# Substitutions in an antibody Fv against a Ligilactobacillus salivarius tail protein

A lone histidine, able to pack with its ring or form hydrogen bonds, sat near the end of a helix in the target, a tail protein sequence from Ligilactobacillus salivarius. All structures and binding effects described here came from computation, not measurement.

Target sequence: MNSLIKLTDEAKKALQGIGLSVQDFTDKSGKMKSISDIFEMLNSHTKDMTKTQKGVLFNTLFGTTG

Starting Fv: VH: QVQLQESGPGLVKPSETLSLTCTVSGGSISDRYYAWGWIRQPPGKGLEWIGSIDSSGSTYYNPSLKSRVTISVDTSKNQFSLKMNSMTAADTAVYYCARVLLRYYDSSGRRHLSRFQYWGQGTLVTVSS VL: QSALTQPPSVSGAPGQRVAISCTGSSANIGAGSFVHWYQQLPRTAPKLLIYGNTLRRSGVPDRFSGSQSGTSASLVITGLQPEDEADYFCQSFDNSLRALVFGTGTKVTVL

Binder residues are marked VH or VL and numbered sequentially along each chain; unmarked residues belong to the target. The starting Fv, which could not be placed reliably on the target, was the first working design.

## VH D106N and VL F34M/G52Q

The first candidate, VH D106N with VL F34M/G52Q, was inferior to the start by the score. It removed a charge and an aromatic ring and enlarged a glycine. Its placement remained uncertain, so no contacts could explain the result, and it was dropped.

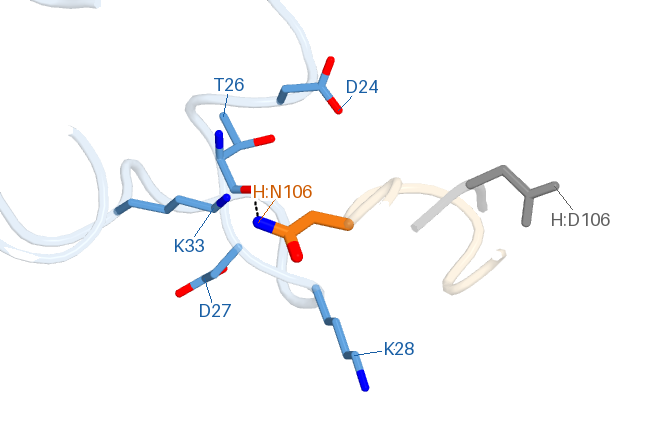
VH D106N near target D24, D27 and K33, with the old binder laid onto the new pose (old side chain gray, new orange, target blue). Here and below, any dashes link polar atoms that lie close in one sampled model; the text goes by what most predictions agree on, which may be fewer bonds.

## VH V100G

VH V100G was computed to be favorable and became the working design. The glycine made no lasting contact with the target, so any benefit was probably indirect, perhaps through the shape of CDR-H3.

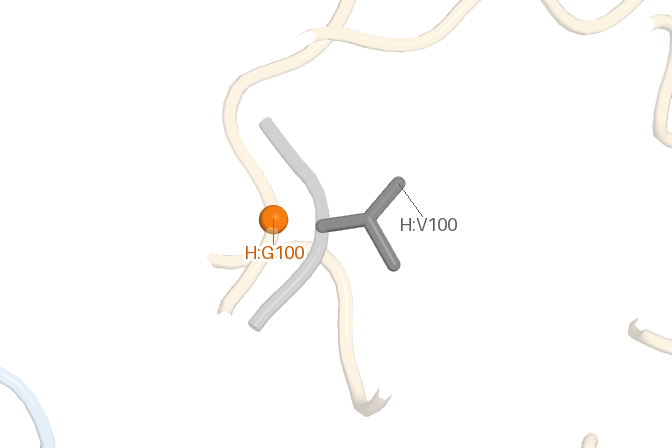
VH V100G, with no target residue near enough to draw.

## VH L102G and VL F34T/L55Y

Adding VH L102G and VL F34T/L55Y was expected to enhance affinity greatly. Where VL L55 had only grazed I18, M49 and Q53, the broader tyrosine lay against G17, I18 and M49, a nonpolar patch suited to a ring. VL T34 kept the packing on Q16, and VH G102 only brushed G19 and H45.

Nearby, VH R103 went from resting against G19 to a hydrogen bond between their backbones. VL S58 reached D48, while VH Y33 gave up its bond to K33 and replaced VH Y34 against S44. Credit could not be divided here, and all three substitutions were carried forward.

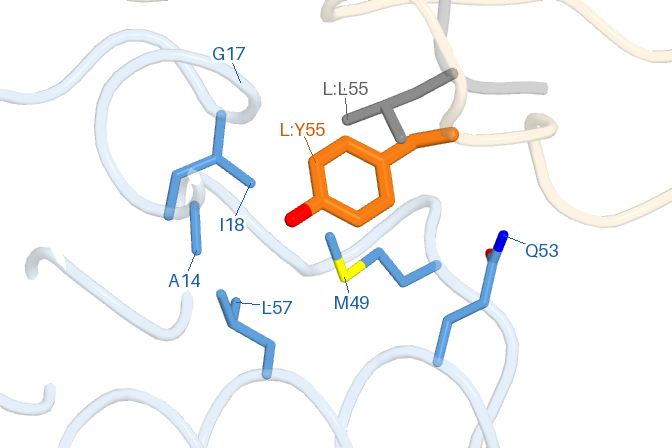
VL L55Y among target G17, I18, M49 and Q53.

## VL Y55L

The reversion VL Y55L was computed to be unfavorable. Leucine held on to M49 but lost G17 and I18, suggesting that the ring was needed to span the patch. This isolated the tyrosine as a contributor to the previous gain, and it stayed.

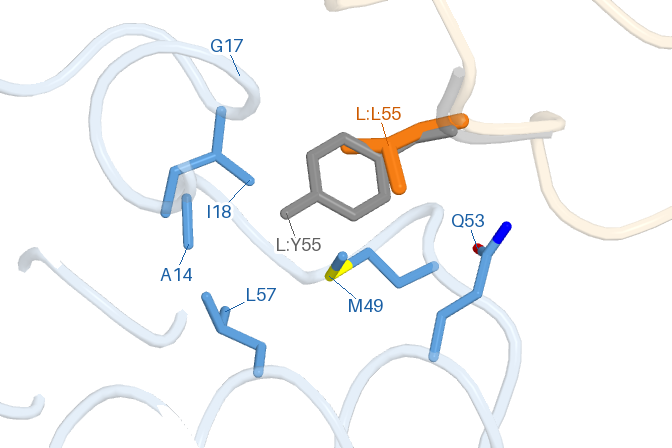
VL Y55L beside target G17, I18 and M49.

## VL S58R

VL S58R was about level with the working design by the score. Both residues packed against D48 and bonded to it backbone to backbone, which needs no particular side chain. Arginine added no salt bridge, and serine was retained.

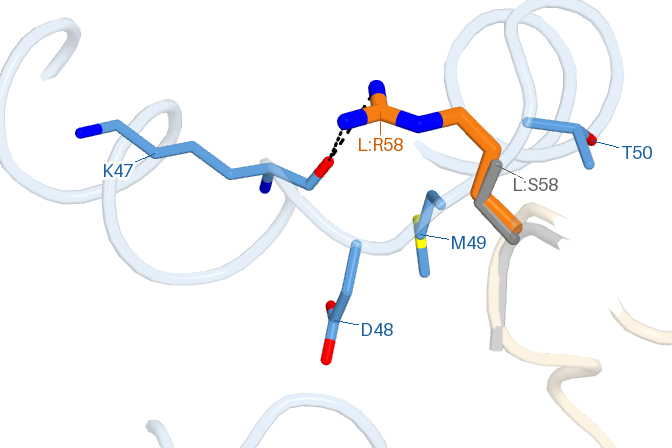
VL S58R alongside target K47, D48, M49 and T50.

## VH Y104N and VL Y51R

Pairing VH Y104N with VL Y51R was expected to reduce affinity sharply. In place of the framework tyrosine's hydrogen bond and packing with D48, VL R51 formed a salt bridge there, bonded to the H45 backbone and touched M49. However, VH N104 lost the packing on Q16 and G19, and VL Y55 slipped off I18. The new polar contacts apparently could not compensate, and neither substitution was kept.

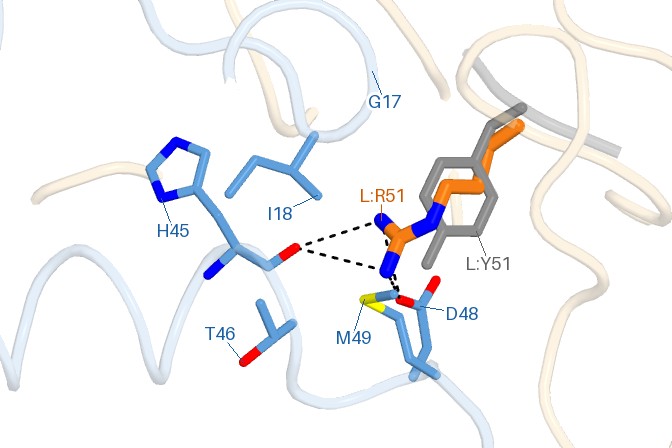
VL Y51R near target H45, D48 and M49.

## VH G102Y and VL T34N/Y55L

The candidate carrying VH G102Y and VL T34N/Y55L was inferior by the score and was set aside. VH Y102 scarcely reached H45, the VH R103 bond to G19 disappeared, and VH Y33 left S44 and H45 as other VH residues settled against E40 and S44. VL N34 bonded to the Q16 backbone, but VL L55 retained only G17. That leucine had already been unfavorable alone, so the cost of VH Y102 remained unclear.

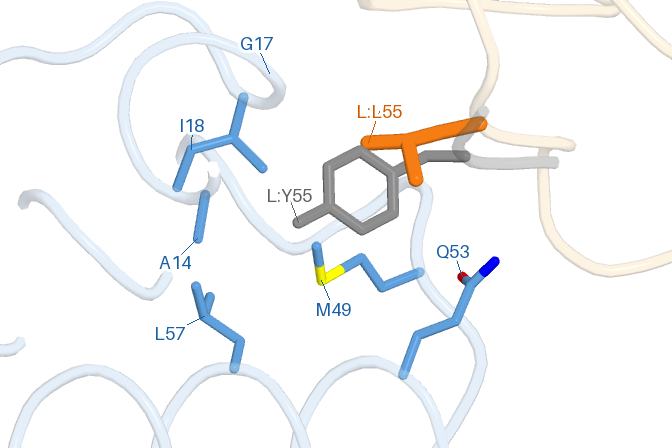
VL Y55L with target A14, G17, I18 and M49.

## VH R103F and VL T34N/Y55L

VH R103F with VL T34N/Y55L was computed to be unfavorable and went no further. Phenylalanine preserved the main-chain bond to G19, while VL N34 and VH Y33 bonded to the backbones of Q16 and D37, respectively. The likelier liabilities were VL L55, which merely skimmed its patch, and the lost contacts of VH R115 with H45 and VL S58 with D48.

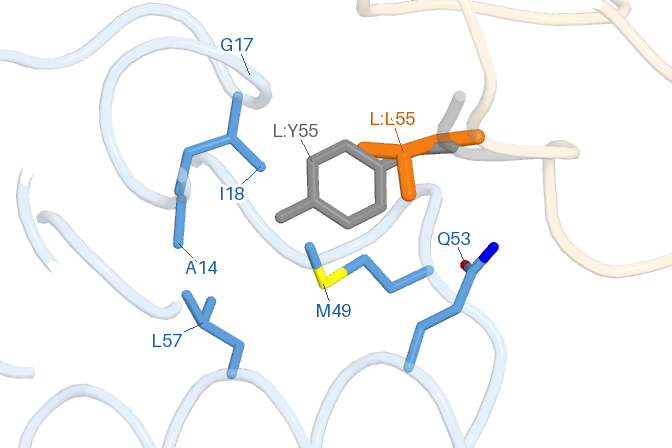
VL Y55L facing target G17, I18, M49 and Q53.

## VH L101H and VL S58H

Together, VH L101H and VL S58H were expected to reduce affinity. VH H101 stayed against H45 and added a hydrogen bond to S44, but VH R115 lost its bond to the H45 backbone. VL H58 kept the backbone bond to D48, although neither it nor VL R57 packed there any longer. These losses may have outweighed the added bond, and the working design stood.

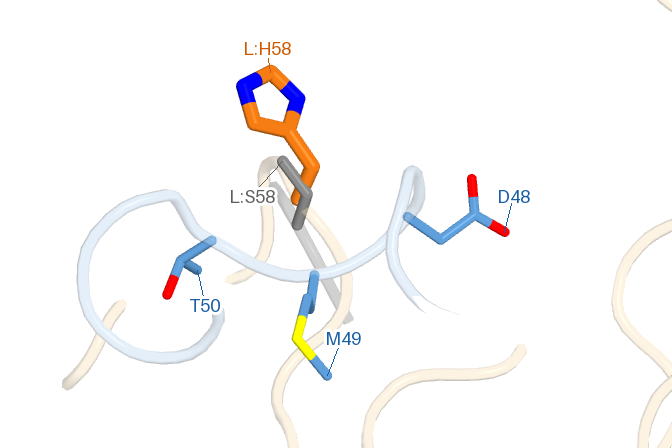
VL S58H next to target D48, M49 and T50.

## VH Y33L/R115L

VH Y33L/R115L was far inferior by the score and was discarded. VH Y33 had covered M41, S44 and H45 along a helix, while VH R115 had hydrogen-bonded to the backbones of I18 and H45, linking segments distant in sequence. Leucine offers neither a broad ring nor side-chain hydrogen bonds, and the Fv could no longer be positioned with confidence. Either loss could have dominated.

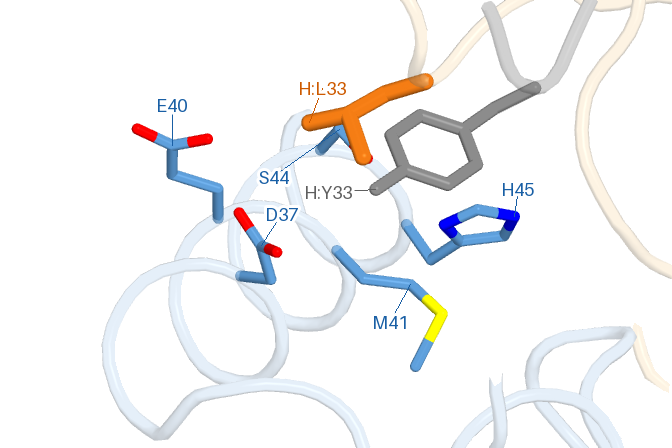
VH Y33L by target E40, M41, S44 and H45.

## VH R32K/R115T

VH R32K/R115T was computed to be strongly unfavorable. Despite keeping the charge, lysine did not sustain the salt bridges of VH R32 to D37 and E40, perhaps because it lacks arginine's wide guanidinium group. The short VH T115 lost the bonds to I18 and H45, and VH Y105 left Q23, although VL Y51 gained a bond to the M49 backbone. Both arginines stayed.

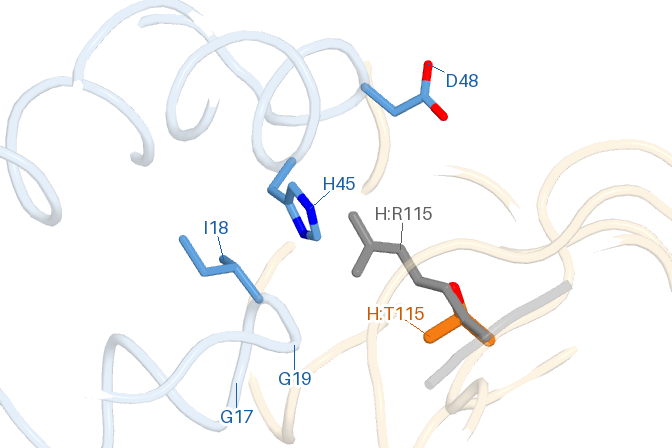
VH R115T near target I18, G19, H45 and D48.

## VL T34N/Y55L/L100V

By the score, VL T34N/Y55L/L100V was inferior, and it was not adopted. VL N34 added a bond to the Q16 backbone, and VL position 100 made no consistent contact with either side chain. VL L55 kept only M49, and VL S58 stopped packing against D48. The missing tyrosine was again the simplest explanation.

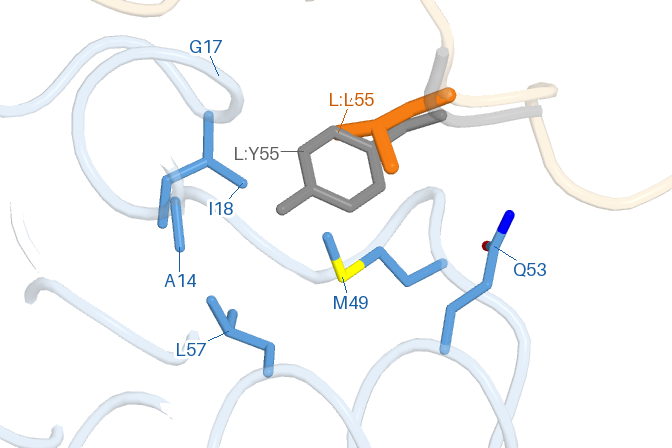
VL Y55L amid target G17, I18, M49 and L57.

## VH L101P/R103Y

A large reduction in affinity was expected from VH L101P/R103Y. Proline still touched H45, but VH Y103 lay against D24 without the backbone bond to G19. VH Y33 lost S44 and H45 and VL Y55 lost I18, despite new VH contacts at E40 and S44. Proline may have distorted CDR-H3, though its effect was not isolated. The pair was rejected.

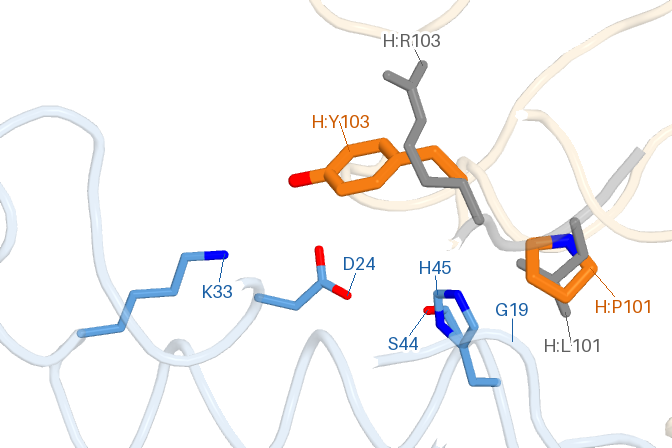
VH L101P/R103Y with target G19, D24, S44 and H45.

## VL G32L/T34N

VL G32L/T34N was computed to be roughly neutral. VL L32 bonded through its backbone to Q16, which the glycine had hardly touched, and VL N34 exchanged packing for a bond to the Q16 backbone. VL S58 lost its packing against D48. Extra hydrogen bonds at Q16 thus brought no evident net gain, and the working design was unchanged.

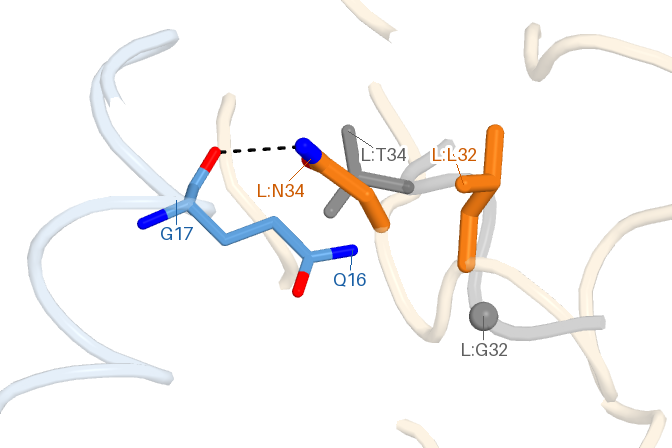
VL G32L/T34N beside target Q16 and G17.

## VL Y55V/R57H

The VL Y55V/R57H candidate was markedly inferior by the score. Valine reached M49 but not G17 or I18. Histidine, shorter than arginine and usually neutral, remained against D48 without the salt bridge. CDR-L2 had given up both packing and charge pairing, which plausibly explained the size of the drop. Neither substitution survived.

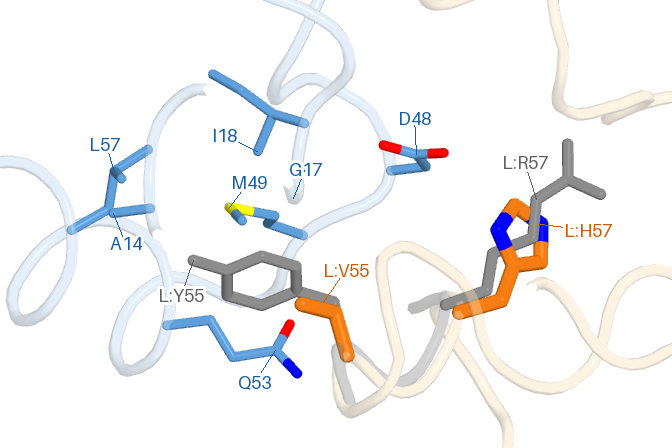
VL Y55V/R57H among target G17, I18, D48 and M49.

## VH R115T and VL Y55L

Combining VH R115T with VL Y55L was expected to reduce affinity severely. Without the arginine linking I18 to H45 or the ring covering G17, I18 and M49, no dependable binding mode emerged. Each substitution had appeared in candidates that still docked, suggesting that the original residues shared the work of anchoring the Fv. Both were retained.

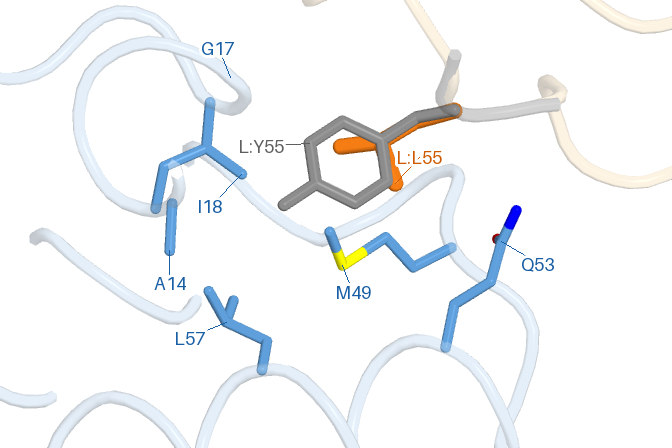
VL Y55L shown with target G17, I18, M49 and Q53.

## VH R103H and VL R56Q

VH R103H with VL R56Q was superior by the score and became the working design. VL R56 had only brushed D48 and Q53, whereas the smaller, neutral glutamine settled against T50 and bonded through its backbone to Q53. VH H103 preserved the bond to G19, and VH R115 gained packing on I18. The contacts hinted at a closer fit for CDR-L2, but neither substitution was tested alone.

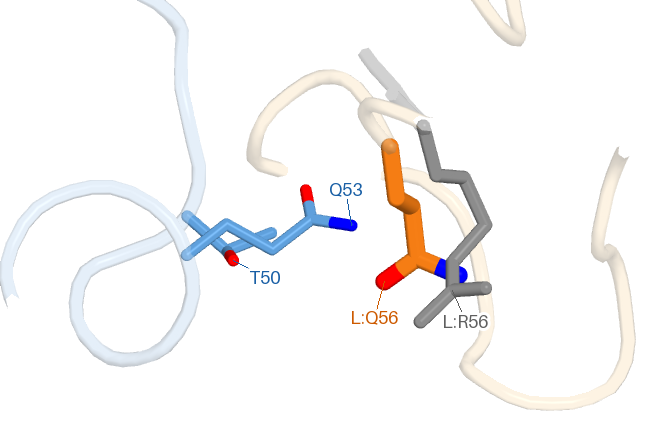
VL R56Q next to target T50 and Q53.

## VH G102L

The reversion VH G102L was computed to be highly unfavorable. Unlike the glycine, which had only grazed the target, leucine made a backbone bond to H45, and new contacts elsewhere included a VH R115 salt bridge to D48. Yet VH H103 lost its bond to G19, VH Y105 its bond to D24, and VH R115 its packing on I18. Glycine probably gave the loop the room or flexibility to seat its neighbors, and it was kept.

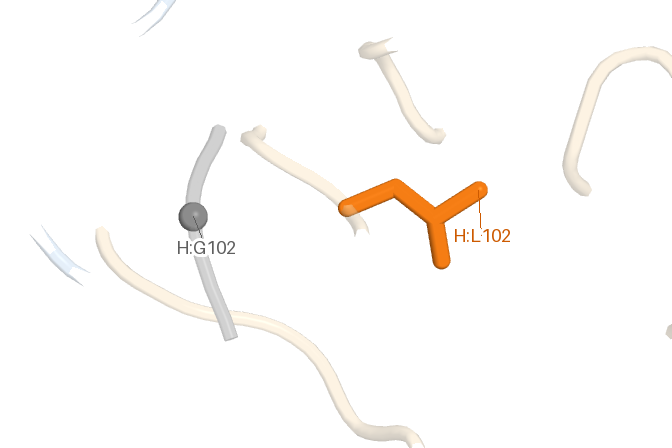
VH G102L, with the old binder laid onto the new pose and no target residue near enough to draw.

## VH V100G/L102G/R103H and VL F34T/L55Y/R56Q

The best design carried these six substitutions. It was far superior to the start by the score, with a confidently predicted interface.

Final Fv: VH: QVQLQESGPGLVKPSETLSLTCTVSGGSISDRYYAWGWIRQPPGKGLEWIGSIDSSGSTYYNPSLKSRVTISVDTSKNQFSLKMNSMTAADTAVYYCARGLGHYYDSSGRRHLSRFQYWGQGTLVTVSS VL: QSALTQPPSVSGAPGQRVAISCTGSSANIGAGSTVHWYQQLPRTAPKLLIYGNTYQRSGVPDRFSGSQSGTSASLVITGLQPEDEADYFCQSFDNSLRALVFGTGTKVTVL

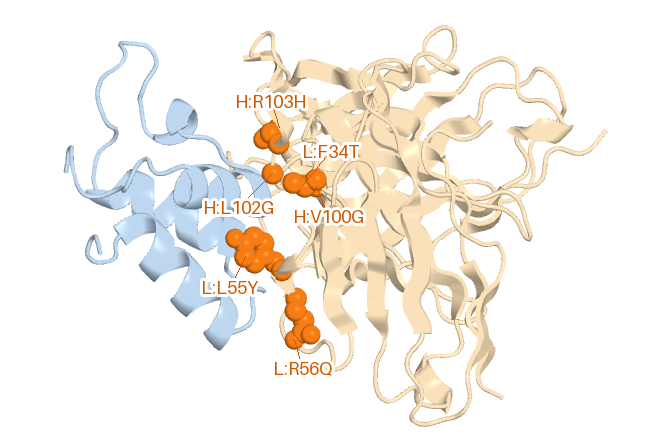
The whole final complex, with the target pale blue, the binder pale orange and side chains that differ from the start as orange spheres.

On VL, the predictions favored a tyrosine at position 55, spanning G17, I18, M49 and Q53 and bonding to the A14 backbone. Around it, VL R57 paired with D48, VL Y51 packed against M49, and VL Q56 met T50 and Q53. On VH, they favored arginine at position 32 for D37 and E40, tyrosine at 33 for the helix bearing H45, and arginine at 115 for the I18 and H45 backbones. Apart from VL Y55, these preferences rested on combined substitutions.

In CDR-H3, glycine was favored at VH positions 100 and 102, apparently letting VH L101 meet H45, VH H103 pair with G19, and VH Y105 lie along L20, S21 and Q23 while bonding to D24. The backbone bonds at VH 103 and VL 58 survived several side-chain changes. The predictions argued against smaller aliphatic residues at VL 55, bulk at VH 102, shortening the anchoring arginines, and adding polar contacts at the expense of established packing.